The nanobody covered a surface of bacterial ribosome-binding factor A formed by the end of a helix, the loop that follows it and a second loop leading into another helix. This patch mixed charged and polar side chains with hydrophobic ones. All structures were computational models of the target–binder complex, and all binding outcomes were predicted from them rather than measured.

Target sequence: MFRYKRSERVQELLLEELSKMVQHELKDPRIGFVTLTRIDLTDNLKHARVFVSIMGTDQVREESLKGLNSAKGFLRSQLGKRLYLKAIPELDFKLDASGDQVDRITQLLRQIHKDDDE

Starting nanobody sequence: EVQLVESGGGLVQAGGSLRLFCAASGFPVSRATFAWLRQAPGKRREWVAMIKVSGSINYADSVKDRFTISRDNAKNTVSLQMNSLKPEDTAIYFCAARITGYTDDVPAGEHWGQGTQVTVSS

In silico complex, binder last:
């Protein structure tokens, strides 16, 4: 069964190209220091939720999201030039809740891993 | 060429102060959002302070009221005044800039310095 491989391959391509553009090509001063963590692409390839981790306070994160979402048209246009897909999905930038709203047990496990010497 | 160089790190006793500097070349500091980040041994890099192009300033809760970020356009530097230092502030401190602008040949994007060590003894 290889149907999931097509959407996953497109997700990997989108993640790679969007990460480069967000880090190096967006000029909106509202956009702070942003890392793309994952993309959830629908099976019909028409919609992508782009999850991001953003350094800063809640206000800085909200401001960066506004900048990212205002850049959606530019980003889709650039993806169309760089990726030879029939259609570029609609983009929706979301905060990665796993980084901000990780439960206490997950936070403790991450702290344990940070403290590993090797 | 865009370059960020940190300085001012060193060894200091708990309760003491240090001032870190980030000297920028290749672009005016007024055209970028700057952040100071730190990485303690065995830990992930975390942000400490941020100053936006607008001049808006934000701090991590762990350093609020002890650290002050500032920008000196004449010297083309960003600095971090660190007061009331604690052993848990021990880390390598990095300066980072996100350059914005459409009016020159300076490429937009993120740039990072090499880091400067701050060690706070108890």
């Amino acid at each position: 069964m290889f149907r999931y491989k097509r959407s996953e391959r497109v997700q990997e391509l989108l993640l790679e190209e969007l990460s480069k553009m967000v880090q190096h090509e967006l000029k909106d001063p509202r956009i702070g220091f942003v890392t793309l963590t994952r993309i959830d692409l629908t099976d019909n390839l028409k919609h992508a939720r782009v999850f991001v981790s953003i350094m800063g306070t809640d206000q800085v994160r909200e401001e960066s999201l506004k900048g990212l979402n205002s850049a959606k048209g530019f980003l889709r246009s650039q993806l169309g030039k760089r990726l030879y897909l029939k259609a570029i999905p609609e983009l929706d930038f979301k905060l990665d809740a796993s980084g901000d709203q990780v439960d206490r047990i997950t936070q403790l496990l991450r702290q344990i891993h940070k403290d590993d010497d090797e | 060429e865009v370059q960020l160089v940190e300085s001012g790190g060193g060894l200091v006793q708990a309760g003491g102060s240090l001032r870190l500097f980030c000297a920028a070349s290749g672009f005016p500091v007024s055209r970028a959002t700057f952040a100071w980040l730190r990485q303690a041994p065995g830990k992930r890099r975390e942000w400490v302070a941020m100053i936006k192009v607008s001049g808006s300033i934000n701090y991590a809760d762990s350093v609020k009221d002890r650290f002050t970020i500032s920008r000196d356009n004449a010297k083309n530097t960003v600095s971090l005044q660190m007061n009331s230092l604690k052993p848990e502030d021990t880390a390598i401190y990095f300066c980072a800039a996100r350059i914005t602008g459409y009016t020159d040949d300076v490429p937009a994007g993120e740039h990072w310095g090499q880091g400067t060590q701050v060690t706070v003894s108890s």

Residues were numbered sequentially along each chain, not by an antibody scheme. Each mutation was made in the nanobody and compared with the baseline, the best design up to that round.

## Round 1: R98Y

With R98Y in CDR3, predicted binding weakened sharply. The arginine had hydrogen-bonded to the backbone of target V22, Q23, L26 and I31 while lying against I31, G32 and F33. The tyrosine variant could not be placed reliably on the target, probably because one hydroxyl cannot replace the several donors of a guanidinium group. R98 was retained.

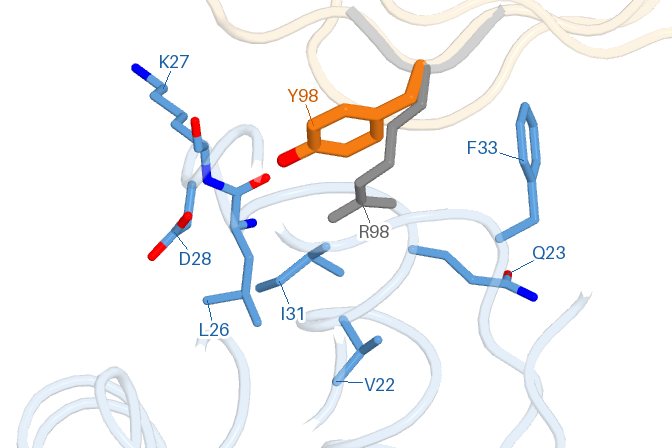
R98Y overlaid on the earlier pose, with the old side chain in gray, the new one in orange and target residues, including V22, Q23, L26 and I31, in blue. Throughout, dashed lines are the polar contacts of just the one model drawn; only those that persist from model to model count as bonds in the text.

## Round 2: Y59R

The mutation modeled here was Y59R in CDR2, and it appeared to leave binding unaffected. The tyrosine had only grazed target T57, and the arginine made no persistent contact. Although binder M50 lost its contact with target V60, position 59 seemed too peripheral to matter much. The baseline stood.

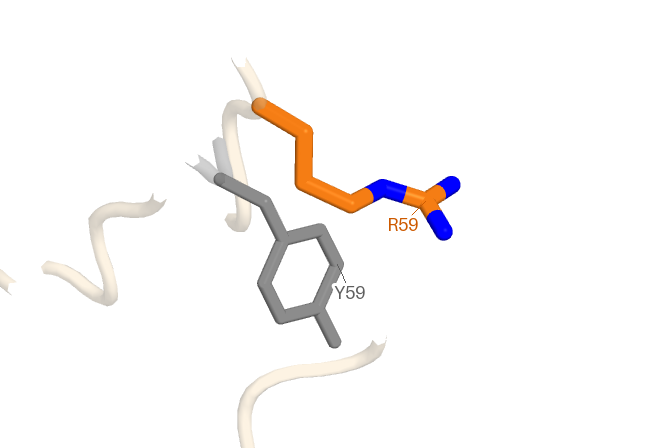
Y59R, with no target residue near enough to be drawn.

## Round 3: G109L

G109L in CDR3 was evaluated, and this binder was predicted to bind more strongly than the baseline. The glycine had only brushed target Q23 and H24, whereas the leucine lay along target Q23 through K27 and formed a backbone-to-backbone hydrogen bond with Q23. Binder R45 and W112 also reached target D103 and R104, respectively, while binder A108 left target K27. Replacing a flexible glycine may have steadied CDR3 against the helix end, so the gain need not have come from leucine's bulk. G109L was carried forward.

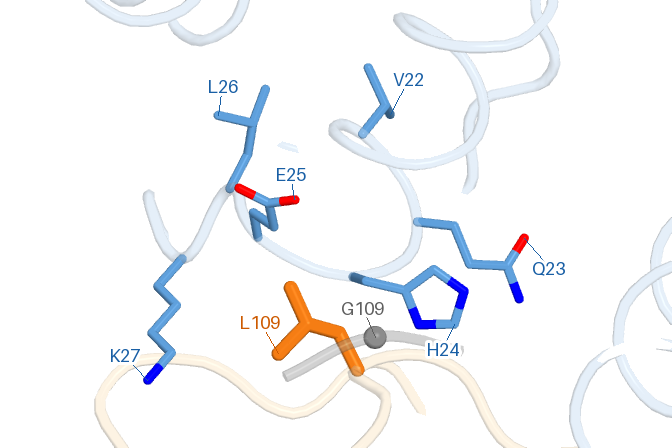
G109L beside target V22 through K27, with the earlier binder overlaid on the variant's pose.

## Round 4: M50W

With M50W in CDR2, computed binding fell steeply. The methionine had rested against target M55 and V60, and the variant yielded no trustworthy bound arrangement. A rigid indole was probably too large for a hydrophobic space that a slender, flexible side chain could fill. The mutation was dropped.

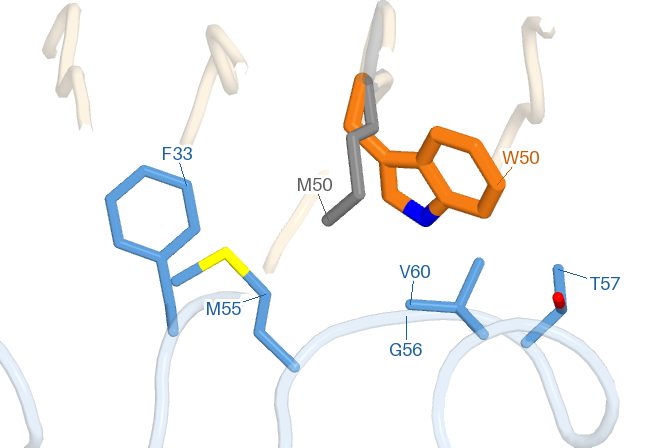
M50W overlaid on the earlier pose, near target F33, M55 and V60.

## Round 5: N58H

This round modeled N58H in CDR2, which appeared to enhance binding. The asparagine had contacted target T57 and V60. Histidine kept both contacts, added one with target Q59 and hydrogen-bonded to T57. Its ring offers a flat surface as well as polar atoms, which plausibly suited this partly polar junction of loop and helix. N58H joined the baseline.

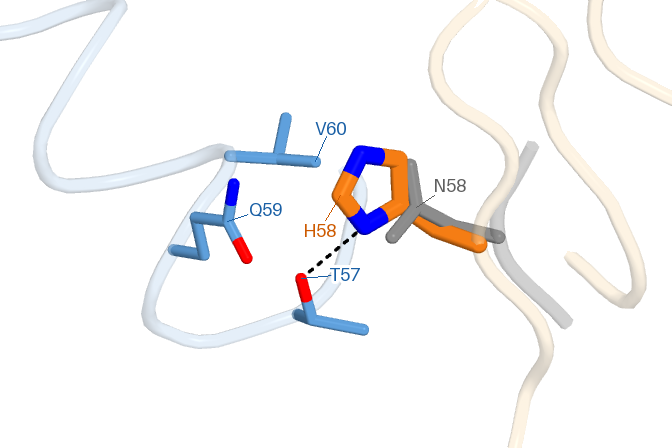
N58H with target T57, Q59 and V60.

## Round 6: K52R

K52R in CDR2 was evaluated, and the variant was expected to bind about as strongly as the baseline. Arginine preserved the lysine's salt bridge to target E63, lay against that residue and hydrogen-bonded to the backbone of target R30. Elsewhere, binder T33, V53 and E110 gained contacts, while binder L109 lost target E25. The additions brought no evident net benefit, and the mutation was not kept.

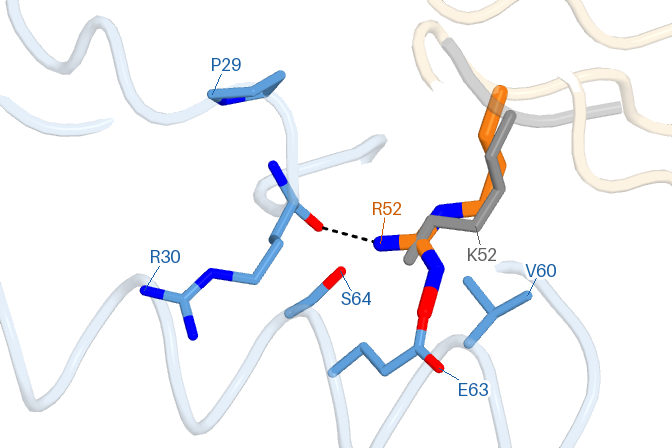
K52R with target residues including R30, V60 and E63.

## Round 7: R98Y

With R98Y, now alongside G109L/N58H, predicted binding was again far weaker. In this baseline, the arginine had bonded to the backbone of target V22, L26, I31 and G32, and its replacement left no dependable pose. The gains at other positions apparently could not compensate for that network, so R98 stayed.

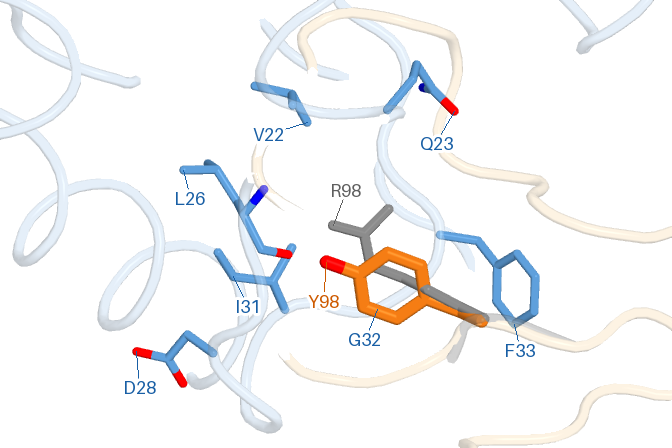
R98Y overlaid on the earlier pose, near target V22, L26, I31, G32 and F33.

## Round 8: T100D

The change modeled next was T100D in CDR3, and it appeared to impair binding. The threonine had sat against target P29, whereas aspartate only skimmed P29 and K27. New contacts from binder R98 to target Q23 and from binder A108 to target H24 did not make up the difference. A strongly hydrated carboxylate was probably a poorer partner for the proline ring than threonine, with its methyl group. T100 was retained.

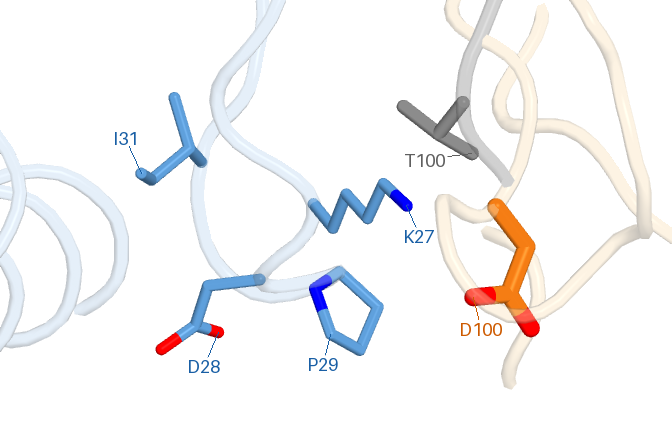
T100D with target K27, D28, P29 and I31.

## Round 9: A108Q

A108Q in CDR3 was evaluated, and its predicted binding roughly matched the baseline. Glutamine leaned on target H24, which the alanine had scarcely reached. The extra contact may have been too modest to repay the ordering of a longer side chain. The baseline was unchanged.

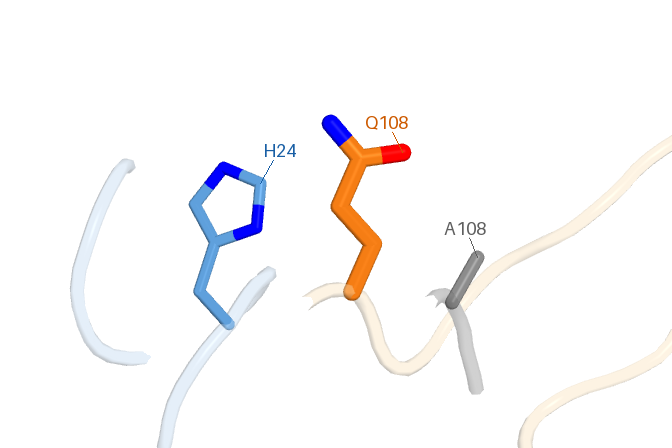
A108Q with target H24.

## Round 10: K52F

With K52F in CDR2, modeled binding improved. The salt bridge to target E63 disappeared, and the ring settled against target G32 and V60. Binder M50 also gained target F33, while binder H58 lost its packing against target T57. Because lysine and arginine had fared alike, covering nonpolar surface seemed more valuable here than a charge pair that must compete with water. K52F was added to G109L/N58H.

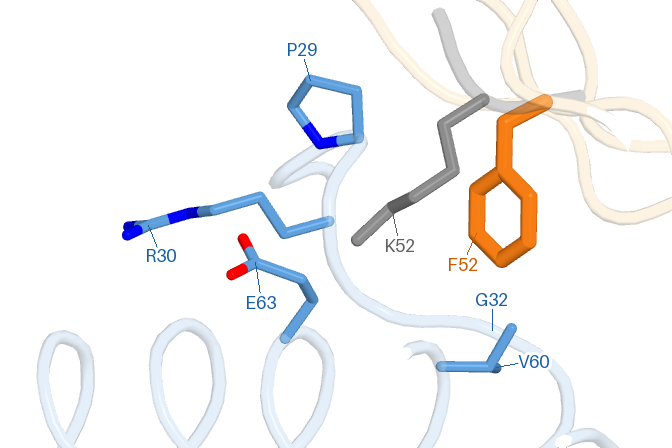
K52F with target residues including G32, V60 and E63.

## Round 11: T33N

The subject of this model was T33N in CDR1, which appeared to leave binding about the same. The threonine had lightly touched target P29 and F33, and asparagine hydrogen-bonded to the backbone of target P29 and I31. However, binder R98 lost its bond to target I31 and its packing against G32, and binder M50 exchanged target F33 for G56. The gains and losses may have canceled, and T33N was set aside.

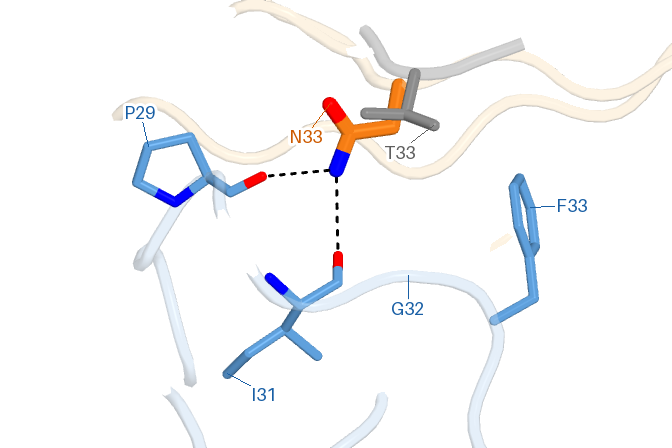
T33N with target P29, I31, G32 and F33.

## Round 12: L109S

L109S in CDR3 was evaluated, and this binder was computed to bind about as well as the baseline. Serine gave up the leucine's packing and backbone bond, keeping only marginal contact with target Q23, and binder G101 lost its bond to target K27. In exchange, binder A108 hydrogen-bonded through its backbone to target H24, and binder R98 bonded to the backbone of target Q23. Leucine's packing thus seemed replaceable by nearby polar contacts, although L109 remained in the baseline.

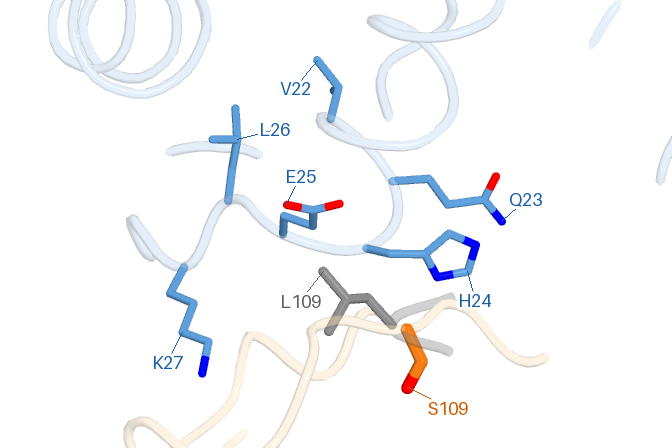
L109S beside target V22 through K27.

## Round 13: R98Q

With R98Q, predicted binding weakened greatly. The binder shifted on the target, and glutamine kept only the contact with target F33, making none of the arginine's backbone hydrogen bonds. Binder T100 lost target P29, and binder G101 and T103 lost their bonds to target K27, although binder T33 gained target F33. A shorter, neutral amide apparently could not hold CDR3 against this loop.

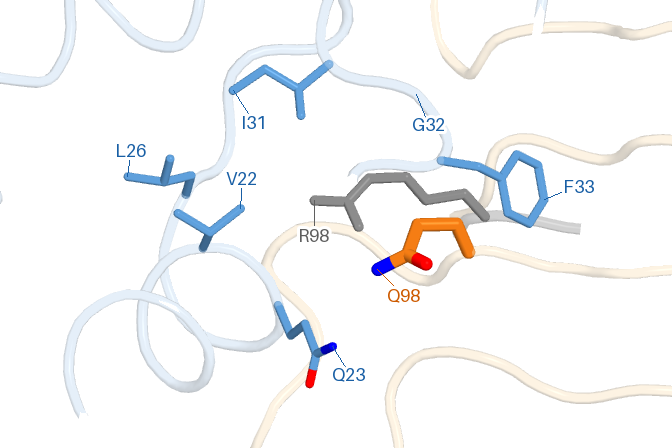
R98Q with target V22, Q23, L26, I31, G32 and F33.

## Round 14: A97I

Modeled in this case was A97I in CDR3, and it appeared to weaken binding. Both side chains made only glancing contact with target F33, so the direct contacts did not explain the result. Elsewhere, binder L109 lost its backbone bond and packing with target Q23, binder M50 traded target F33 for G56, and binder A108 gained target H24. The branched side chain may have disturbed the base of CDR3. A97 was retained.

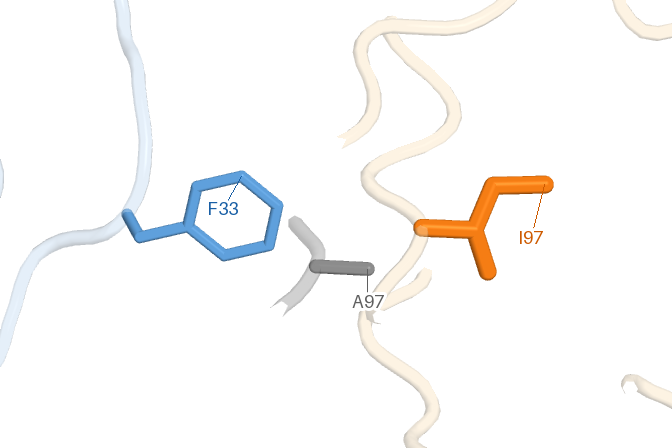
A97I with target F33.

## Round 15: R98P

R98P was evaluated, and the variant was predicted to bind far more weakly than the baseline. No reliable placement on the target emerged. Proline has no donors to replace the arginine's bonds to the target backbone, and its constrained ring may also have distorted the start of CDR3. The mutation was discarded.

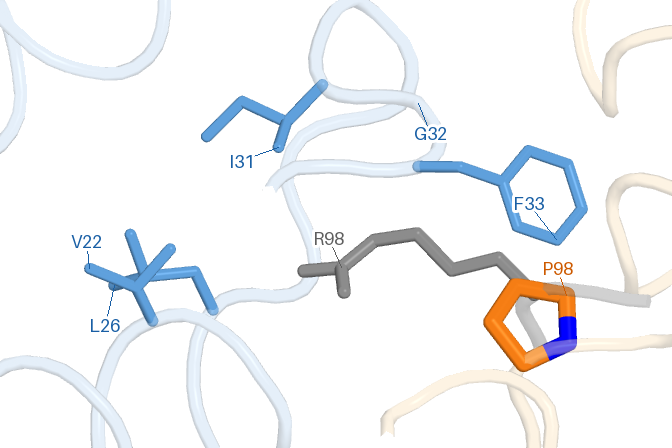
R98P overlaid on the earlier pose, near target V22, L26, I31, G32 and F33.

## Round 16: G101R

With G101R in CDR3, computed binding held steady. The glycine's backbone hydrogen bond with target K27 was lost, as was that of binder T103, while the arginine came to rest on target P29. The new packing may have offset those bonds. G101R was not adopted.

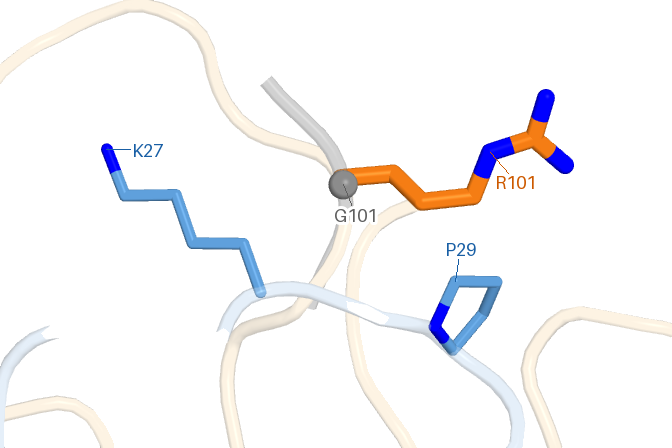
G101R with target K27 and P29.

## Final design and target preferences

The best design overall carried K52F/N58H/G109L. It was predicted to bind far more strongly than the starting nanobody, and its interface was modeled with confidence.

Final nanobody sequence: EVQLVESGGGLVQAGGSLRLFCAASGFPVSRATFAWLRQAPGKRREWVAMIFVSGSIHYADSVKDRFTISRDNAKNTVSLQMNSLKPEDTAIYFCAARITGYTDDVPALEHWGQGTQVTVSS

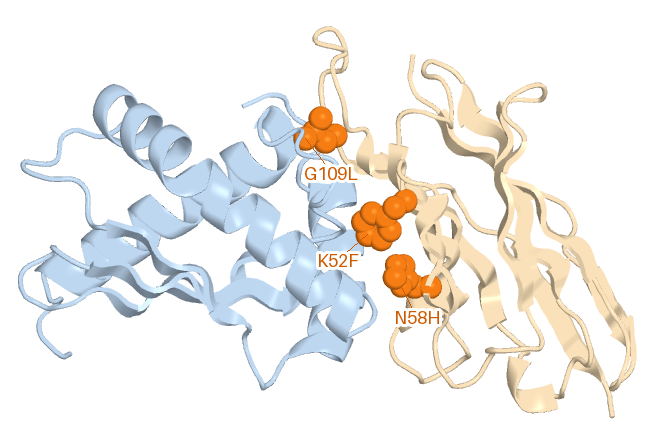
The final complex, with the target in pale blue, the binder in pale orange and the K52F/N58H/G109L side chains as orange spheres.

Above all, the predictions favored arginine at binder position 98, where it bonded to the backbone of target V22, L26, I31 and G32. Around it they favored nonpolar coverage of target F33, M55 and V60, including a flexible methionine at binder position 50 and an aromatic ring in preference to a positive charge at 52. Binder A35, L37, W47 and A96 shared in this coverage but were never varied. Histidine was favored over asparagine at binder position 58, and threonine over aspartate at 100, facing target P29. At binder position 109, leucine improved on glycine, but serine served about equally well.

The predictions disfavored replacing binder R98 with tyrosine, glutamine or proline, adding bulk at 50 or 97, and placing a carboxylate at 100. The substitutions tried at binder positions 33, 59, 101 and 108 brought no predicted gain, even when they formed new contacts.